The target is a Holliday junction resolvase from Alphaproteobacteria.

Target sequence: MTAIGFNISKGAIWSCVLDGTRTAPEFRDLGRQRFNPDQPRPELANYFKQVLGEIIDRVPSPRIAYRLTLNAKSADQVAYLCFPFGILNLVAHERGLAIDQFTTASFSKKALGFSGDRLDACDTIKGRPDNWDRDAKLAALSAWMVLDG

Starting minibinder sequence: MNFSSAEELAAYLYRELQQVAADALADDNDLDDQDRADRLLNQFYWQAEDLADAGDFAGIVRLYDEARRRILQ

A model of the two together, with the target as the first chain:
């Protein structure tokens, strides 16, 4: 079974494709698609719809997951941080695909069977990249959470 | 506020720490500062899990105080 995890921040869409099960996850693919965060919102929305659809369409019948972080107080900051995920939900809905949202608390020791820094757990994934960064690993953790356990 | 378990305390302090970070970053557009705060929040929560499993209320509070201080630097 195949899962795609998304982490969207810092002008990039991070996507990680995992196969296998939650106890035996296997790395398949990692993507990074840059975007200009200062681009007008309607143009960004169209871009996200196109790119997220392309990433998802490369994988047959995936489960979709994403990590949401909300460290914002102003309405504008909240709108900025959340709106790409609204489009991701639309893209998943259009394809009849399940989608789940996660936060740091979701990546618990109980859920993943690992203690300590959950990013270090990503280094146990079979076939994983040797030097993948924090944002890639957050996408991987999201995918991991929706694998069959 | 009374906590019936160290897990409840950890969850409460994590939400408090999220609020501290959001307030501190309300006027800060630097993406590296946002990323640093997110990293400190993650570290707090995952380390607090181990302390909560041990029933270490005082350890969780000390961990919170340290994380809060680092976020506010």
């Amino acid at each position: 079974m195949t899962a795609i995890g998304f982490n969207i921040s810092k002008g990039a869409i991070w996507s990680c494709v995992l196969d296998g099960t939650r106890t035996a996850p296997e790395f398949r693919d990692l993507g990074r698609q840059r975007f200009n965060p200062d681009q007008p919102r309607p143009e960004l929305a169209n871009y996200f719809k196109q790119v997220l659809g392309e990433i998802i369409d490369r994988v047959p019948s995936p489960r979709i997951a994403y990590r949401l972080t909300l460290n914002a107080k102003s309405a504008d900051q909240v709108a900025y941080l959340c709106f790409p995920f609204g489009i991701l939900n639309l893209v998943a809905h259009e394809r009849g695909l399940a989608i789940d949202q996660f936060t740091t608390a979701s990546f618990s020791k109980k859920a993943l069977g690992f203690s300590g820094d959950r990013l270090d757990a990503c280094d146990t994934i079979k076939g994983r990249p040797d030097n993948w960064d924090r944002d890639a690993k957050l996408a991987a953790l999201s995918a991991w959470m929706v694998l069959d356990g | 506020m009374n906590f019936s378990s160290a897990e409840e305390l950890a969850a409460y302090l994590y939400r408090e720490l999220q609020q501290v970070a959001a307030d501190a970053l309300a006027d800060d557009n630097d993406l590296d500062d946002q990323d640093r705060a997110d990293r400190l929040l993650n570290q707090f929560y995952w380390q607090a899990e181990d302390l909560a499993d041990a029933g270490d209320f005082a350890g969780i509070v000390r961990l919170y105080d340290e994380a809060r201080r680092r976020i506010l630097q």

All structures and binding effects here are computed predictions, not experimental measurements.

## Round 1: Q19N+N29R+E49D

In the starting binder, Gln19 grazes target Lys73 and loop residue Asn29 has no steady partner. Glu49, on helix 2, lies against target Ser108 and Lys109, hydrogen-bonds to the Lys109 backbone and forms a salt bridge with Arg118.

Predicted affinity falls sharply, so the starting sequence remains the working design. The variant has no reliable binding pose, and the loss cannot be assigned to any one mutation.

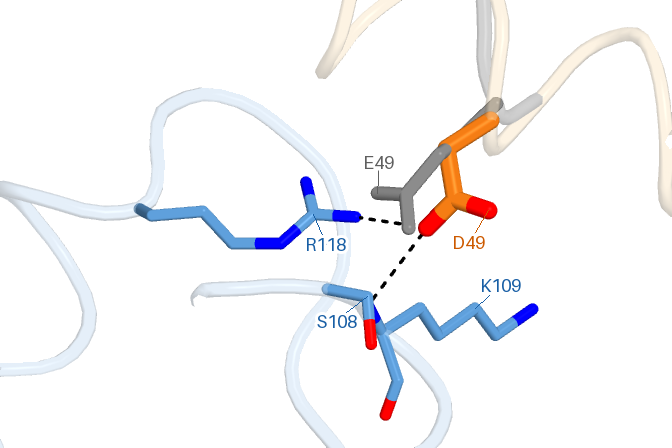
E49D beside target Ser108, Lys109 and Arg118, with the old side chain gray, the new one orange and target residues blue. Dashes in these pictures mark polar contacts in a single prediction; some don't hold up in repeat predictions, and the text doesn't count them.

## Round 2: D38Y

Binder Asp38, on helix 2, forms salt bridges with target Arg67 and Arg134.

Tyrosine is predicted to be severely damaging and is dropped. The calculation cannot place the binder confidently, plausibly because a bulky neutral ring leaves the arginines without their countercharge.

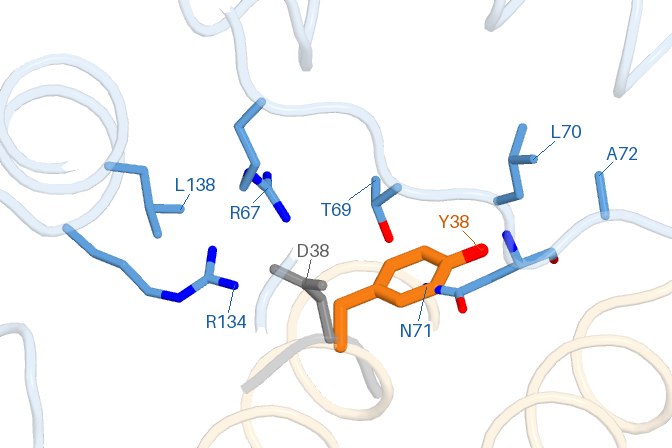
D38Y superposed on the working design's pose, near target Arg67, Thr69 and Arg134.

## Round 3: A22K+N42Q+Y45H

Ala22, on binder helix 1, rests against target Lys73. On helix 2, Asn42 hydrogen-bonds to target Thr104, and Tyr45 covers target Ala105.

The combination ranks far worse and is discarded. No dependable complex emerges. A new lysine beside target Lys73 could be repelled, though either of the other mutations could also be responsible.

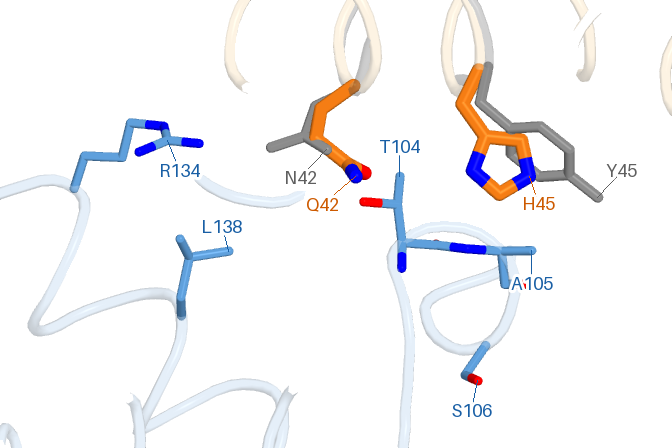
N42Q and Y45H overlaid on the working design's pose, near target Thr104, Ala105 and Arg134.

## Round 4: L25R+Q34Y+E49Q

Binder Leu25 (helix 1) and Gln34 (helix 2) only brush target Asn71 and Gln77, while binder Glu49 pairs with target Arg118.

The calculation strongly disfavors this set, leaving the working design unchanged. The pose is unresolved. Neutralizing position 49 would cost a salt bridge, but that effect is not isolated here.

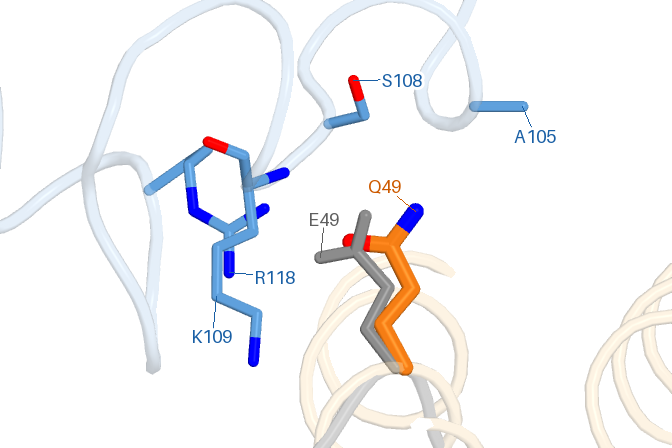
E49Q superposed on the working design's pose, beside target Ser108, Lys109 and Arg118.

## Round 5: D38E

This mutation keeps the charge that binder Asp38 offers target Arg67 and Arg134 and lengthens the side chain by a methylene.

Predicted affinity falls, and aspartate stays. With no trustworthy pose, the reason is a guess: in this background, the shorter side chain may position its carboxylate better between the arginines.

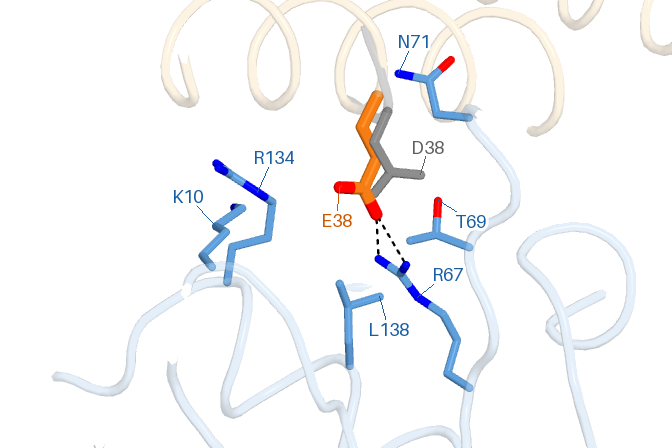
D38E with target Lys10, Arg67, Thr69 and Arg134.

## Round 6: Q19N+Q34Y+N42T

Binder Gln19 skims target Lys73, and binder Gln34 skims target Asn71 and Gln77. Asn42 of the binder touches and hydrogen-bonds to target Thr104.

This variant ranks better and becomes the working design. Its Tyr34 packs against target Leu70, Gln77 and Leu81, and its Thr42 keeps the bond to target Thr104 while adding one to Arg134. Binder Asn19 just reaches target Asn71, and binder Leu31 leaves target Lys10.

A ring covering the target's leucines and the added hydrogen bond are both plausible contributors. Q19N and Q34Y each appeared in a rejected set earlier, so a combination's result need not apply to each member.

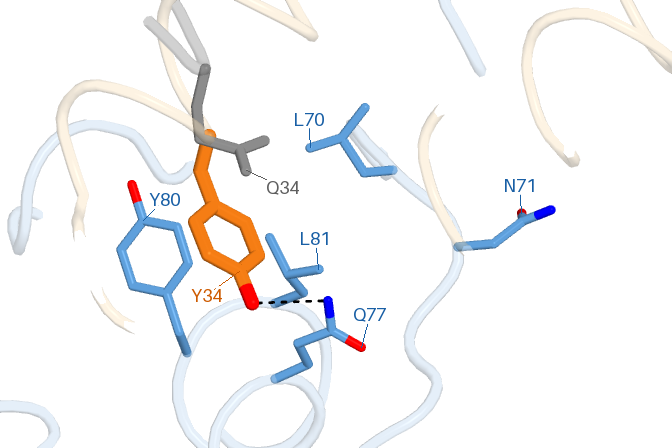
Q34Y among target Leu70, Gln77, Tyr80 and Leu81.

## Round 7: Q18F

Gln18, on binder helix 1, makes only glancing contact with target Asn71.

Phenylalanine is disfavored by the calculation and is not kept. The ring reaches target Leu70, and contacts appear elsewhere with target Ala72, Gln77 and Leu81, but binder Thr42 loses its hydrogen bond to target Arg134. The binder may shift to fit the ring, at a cost to the polar center of the interface.

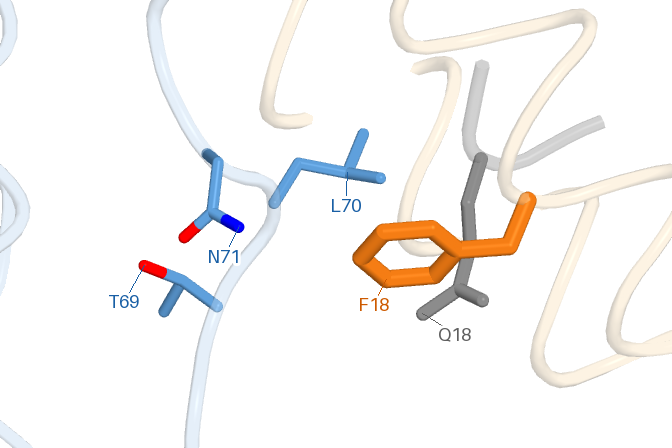
Q18F beside target Thr69, Leu70 and Asn71.

## Round 8: L31E+D38E+T42D

All three positions lie on binder helix 2. Leu31 touches target Tyr80, Asp38 pairs with target Arg67 and Arg134, and Thr42 hydrogen-bonds to target Thr104 and Arg134.

The set is predicted to be tolerated, ranking about the same, and is not carried forward. Binder Glu31 contacts target Lys10 and Tyr80. Binder Glu38 now pairs only with target Arg67, while binder Asp42 takes over target Arg134. This compensation may explain why D38E is accommodated here. Elsewhere, helix 1 gains contacts while binder Trp46 loses some.

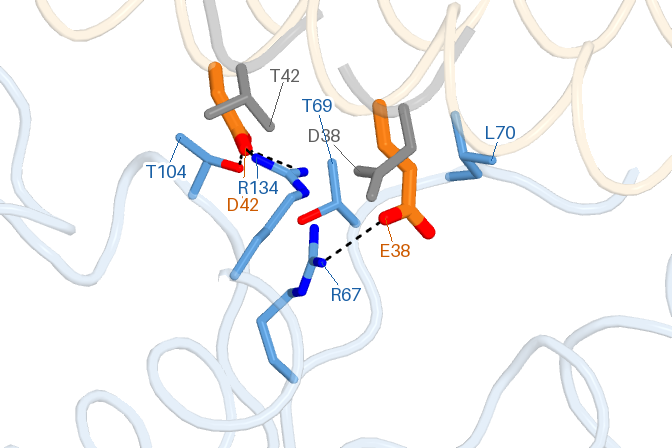
D38E and T42D with target Arg67, Leu70, Thr104 and Arg134.

## Round 9: L25Y+D38S+Y45E

In the working design, Leu25 makes a backbone hydrogen bond to target Gln77, Asp38 bridges target Arg67 and Arg134, and Tyr45 sits on target Ala105.

Predicted affinity falls steeply, and the variant is set aside. No convincing pose remains. Losing the carboxylate at position 38 is a likely contributor, given round 2, although the other mutations may add to it.

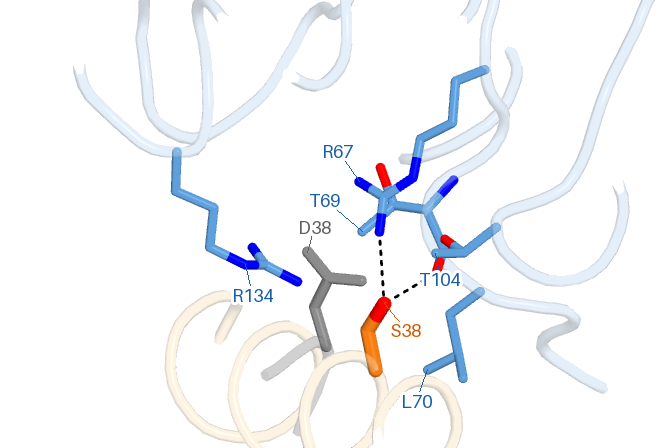
D38S near target Arg67, Thr69 and Arg134.

## Round 10: N29R+L41I+Y45A

The binder's Asn29 still has no steady partner. On helix 2, Leu41 grazes target Leu70 and Tyr45 rests on target Ala105.

The calculation strongly favors this set, which becomes the working design. Binder Arg29 forms salt bridges with target Asp76 and the target's own Asp38. Binder Ile41 and Ala45 keep their predecessors' contacts. On helix 1, Tyr14 gains a hydrogen bond to target Thr103, and Gln18 engages target Leu70 and the Asn71 backbone, though binder Trp46 stops packing against target Thr104.

The new charge pairing may help, and trimming Tyr45 may let helix 1 approach. Neither is isolated, and N29R did not rescue round 1.

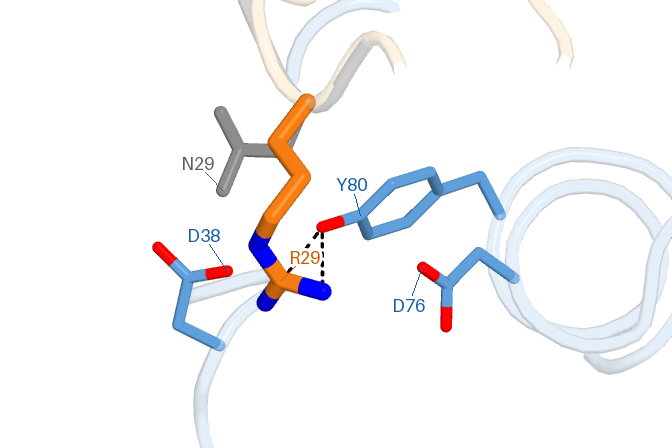
N29R with the target's Asp38, Asp76 and Tyr80.

## Round 11: D35A+I41V+A45K

On binder helix 2, Asp35 forms salt bridges with target Lys10 and Arg134, while lying near the like charge of target Asp135. Binder Ile41 brushes target Leu70, and binder Ala45 meets target Ala105.

The variant ranks far worse and is dropped. Its Ala35 still touches target Lys10 but cannot form salt bridges. Binder Val41 contacts target Leu70, and binder Lys45 spreads across target Thr104 and Ala105. The helix 1 contacts gained in round 10 disappear. Lost charge pairing and renewed bulk at position 45 are both reasonable explanations.

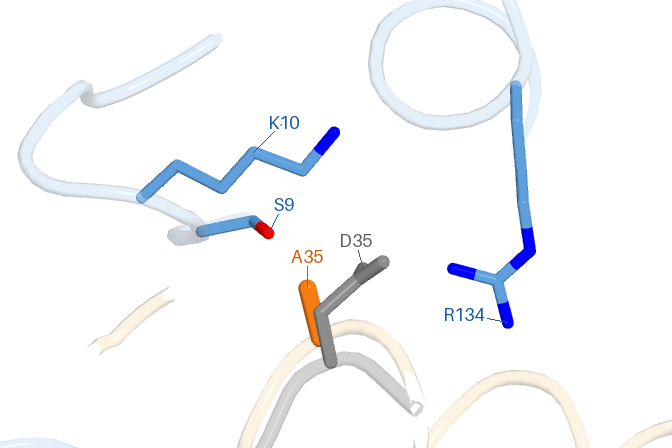
D35A beside target Ser9, Lys10 and Arg134.

## Round 12: Y34F+D38E+D53K

Binder Tyr34 nestles among target Leu70, Gln77, Tyr80 and Leu81. Further along helix 2, Asp38 pairs with target Arg67 and Arg134, and Asp53 with target Lys109.

Together these are predicted to be very damaging, and none is kept. Binder Phe34 and Glu38 retain the old partners, but binder Lys53 finds no stable contact, and binder Arg29 loses target Asp38. Reversing the charge opposite target Lys109 is a likely cost, though D38E was also disfavored alone.

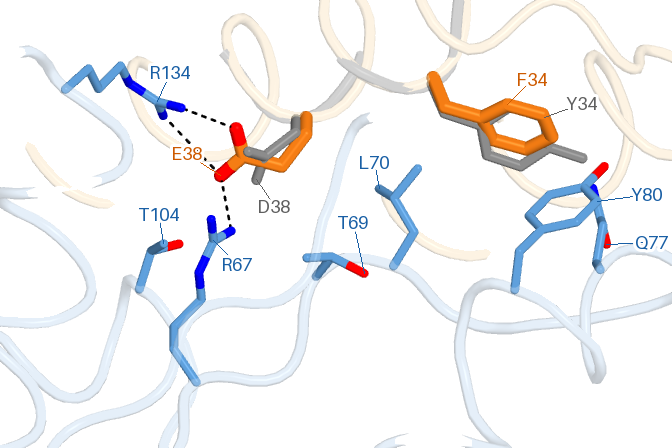
D38E and Y34F with target Arg67, Leu70, Gln77, Tyr80 and Arg134.

## Round 13: A22E

Binder Ala22 lies against target Lys73 and makes a backbone hydrogen bond to target Gln77.

Predicted affinity falls, so alanine is retained. The glutamate contacts target Leu70, Asn71 and Lys73 and bonds to the Asn71 backbone, while binder Gln18 loses its hold on that residue. Binder Arg29 also loses target Asp38. The larger side chain seems to displace a useful neighbor.

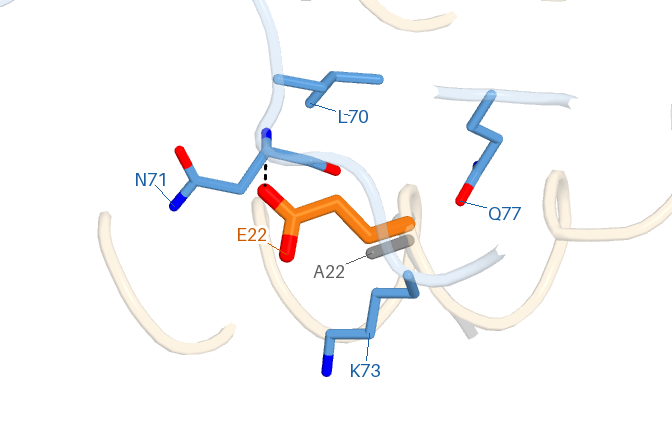
A22E among target Leu70, Asn71, Lys73 and Gln77.

## Round 14: A26I+D35M+D38Y

Ala26, in the binder's loop, makes a backbone hydrogen bond to target Ser74. Binder Asp35 and Asp38 together pair with target Lys10, Arg67 and Arg134.

The set is heavily disfavored by the calculation, and the working design stands. The binder has no well-defined placement, probably because bulky neutral side chains replace both acids facing this basic patch.

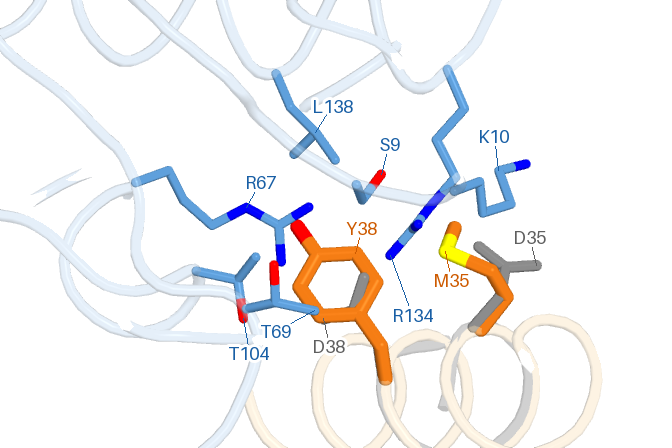
D38Y and D35M overlaid on the working design's pose, near target Lys10, Arg67 and Arg134.

## Round 15: E49D

Binder Glu49 contacts target Ser108 and Lys109, bonds to the Lys109 backbone and pairs with target Arg118. The shortening included in round 1 now comes alone.

It is predicted to be advantageous and joins the working design. Asp49 keeps the hydrogen bond and salt bridge, and binder Trp46 gains packing against target Thr104, Leu138 and Leu141. Salt bridges are lost between binder Arg29 and target Asp38, and between binder Asp50 and target Lys109. The shorter acid may draw helix 2 closer and seat the tryptophan more fully.

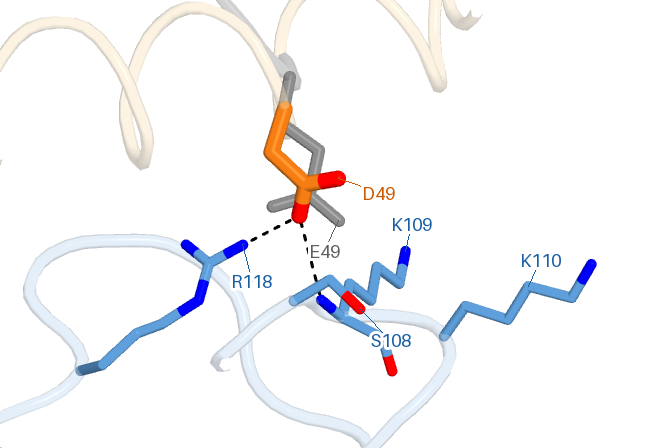
E49D with target Ser108, Lys109, Lys110 and Arg118.

## Round 16: N19H+D35E+D38T

In the working design, Asn19 now rests against target Lys73 and Asp35 against target Lys10, while Asp38 bridges target Arg67 and Arg134.

This variant ranks far worse and is not adopted. It yields no reliable pose. Threonine cannot replace the charge at position 38, which fits earlier losses there, although the three effects cannot be separated.

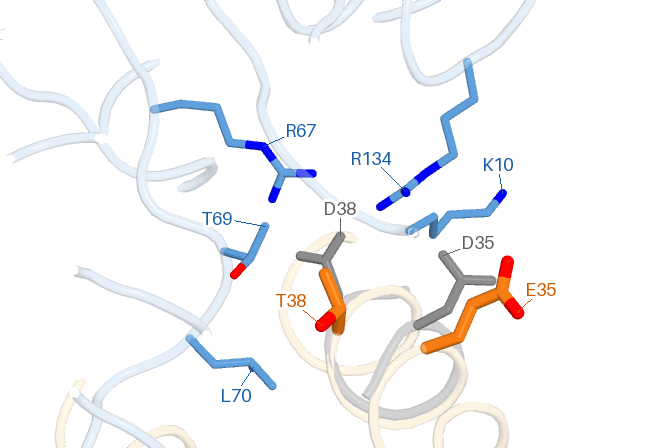
D38T and D35E superposed on the working design's pose, near target Lys10, Arg67 and Arg134.

## The final design and the target's preferences

The best design is the one from round 15. It carries Q19N+N29R+Q34Y+L41I+N42T+Y45A+E49D, ranks far better than the start and has a confidently predicted interface.

Final sequence: MNFSSAEELAAYLYRELQNVAADALADDRDLDDYDRADRLITQFAWQADDLADAGDFAGIVRLYDEARRRILQ

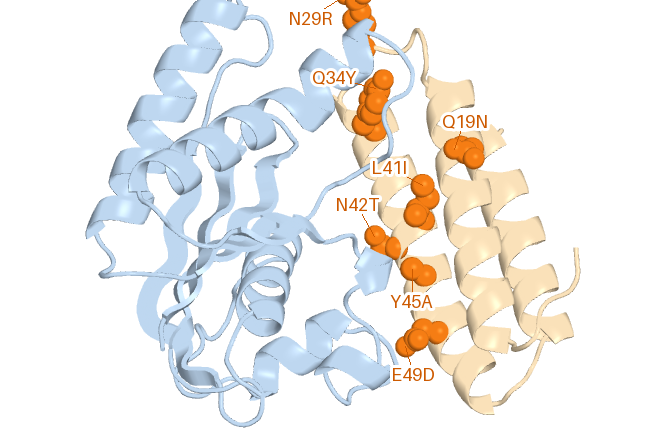
The final complex, with the target pale blue, the binder pale orange and side chains that differ from the start as orange spheres.

The predictions favor an acidic face on binder helix 2, matched to the target's basic residues. The clearest case is aspartate at position 38, between target Arg67 and Arg134. Every variant with a neutral residue there ranks far worse, and glutamate is tolerated only in a set that adds nearby acids. Aspartate is also preferred to glutamate at position 49, opposite target Arg118. Binder Asp35 and Asp53, facing target Lys10 and Lys109 respectively, look worth keeping, although they change only in combinations.

Aromatic side chains supply much of the modelled packing: binder Tyr34 against target Leu70, Tyr80 and Leu81, and the never-mutated binder Trp46 against target Phe107, Leu119, Leu138 and Leu141. The favored combinations also place a small hydrogen-bonding residue at binder position 42, by target Thr104 and Arg134, and an arginine at position 29, by target Asp76.

Elsewhere on the binder, the predictions lean toward alanine at positions 22 and 45 and glutamine over phenylalanine at 18. They argue against removing or reversing the interface's negative charges, and against adding bulk that gains contacts at the expense of a neighbor's hydrogen bonds.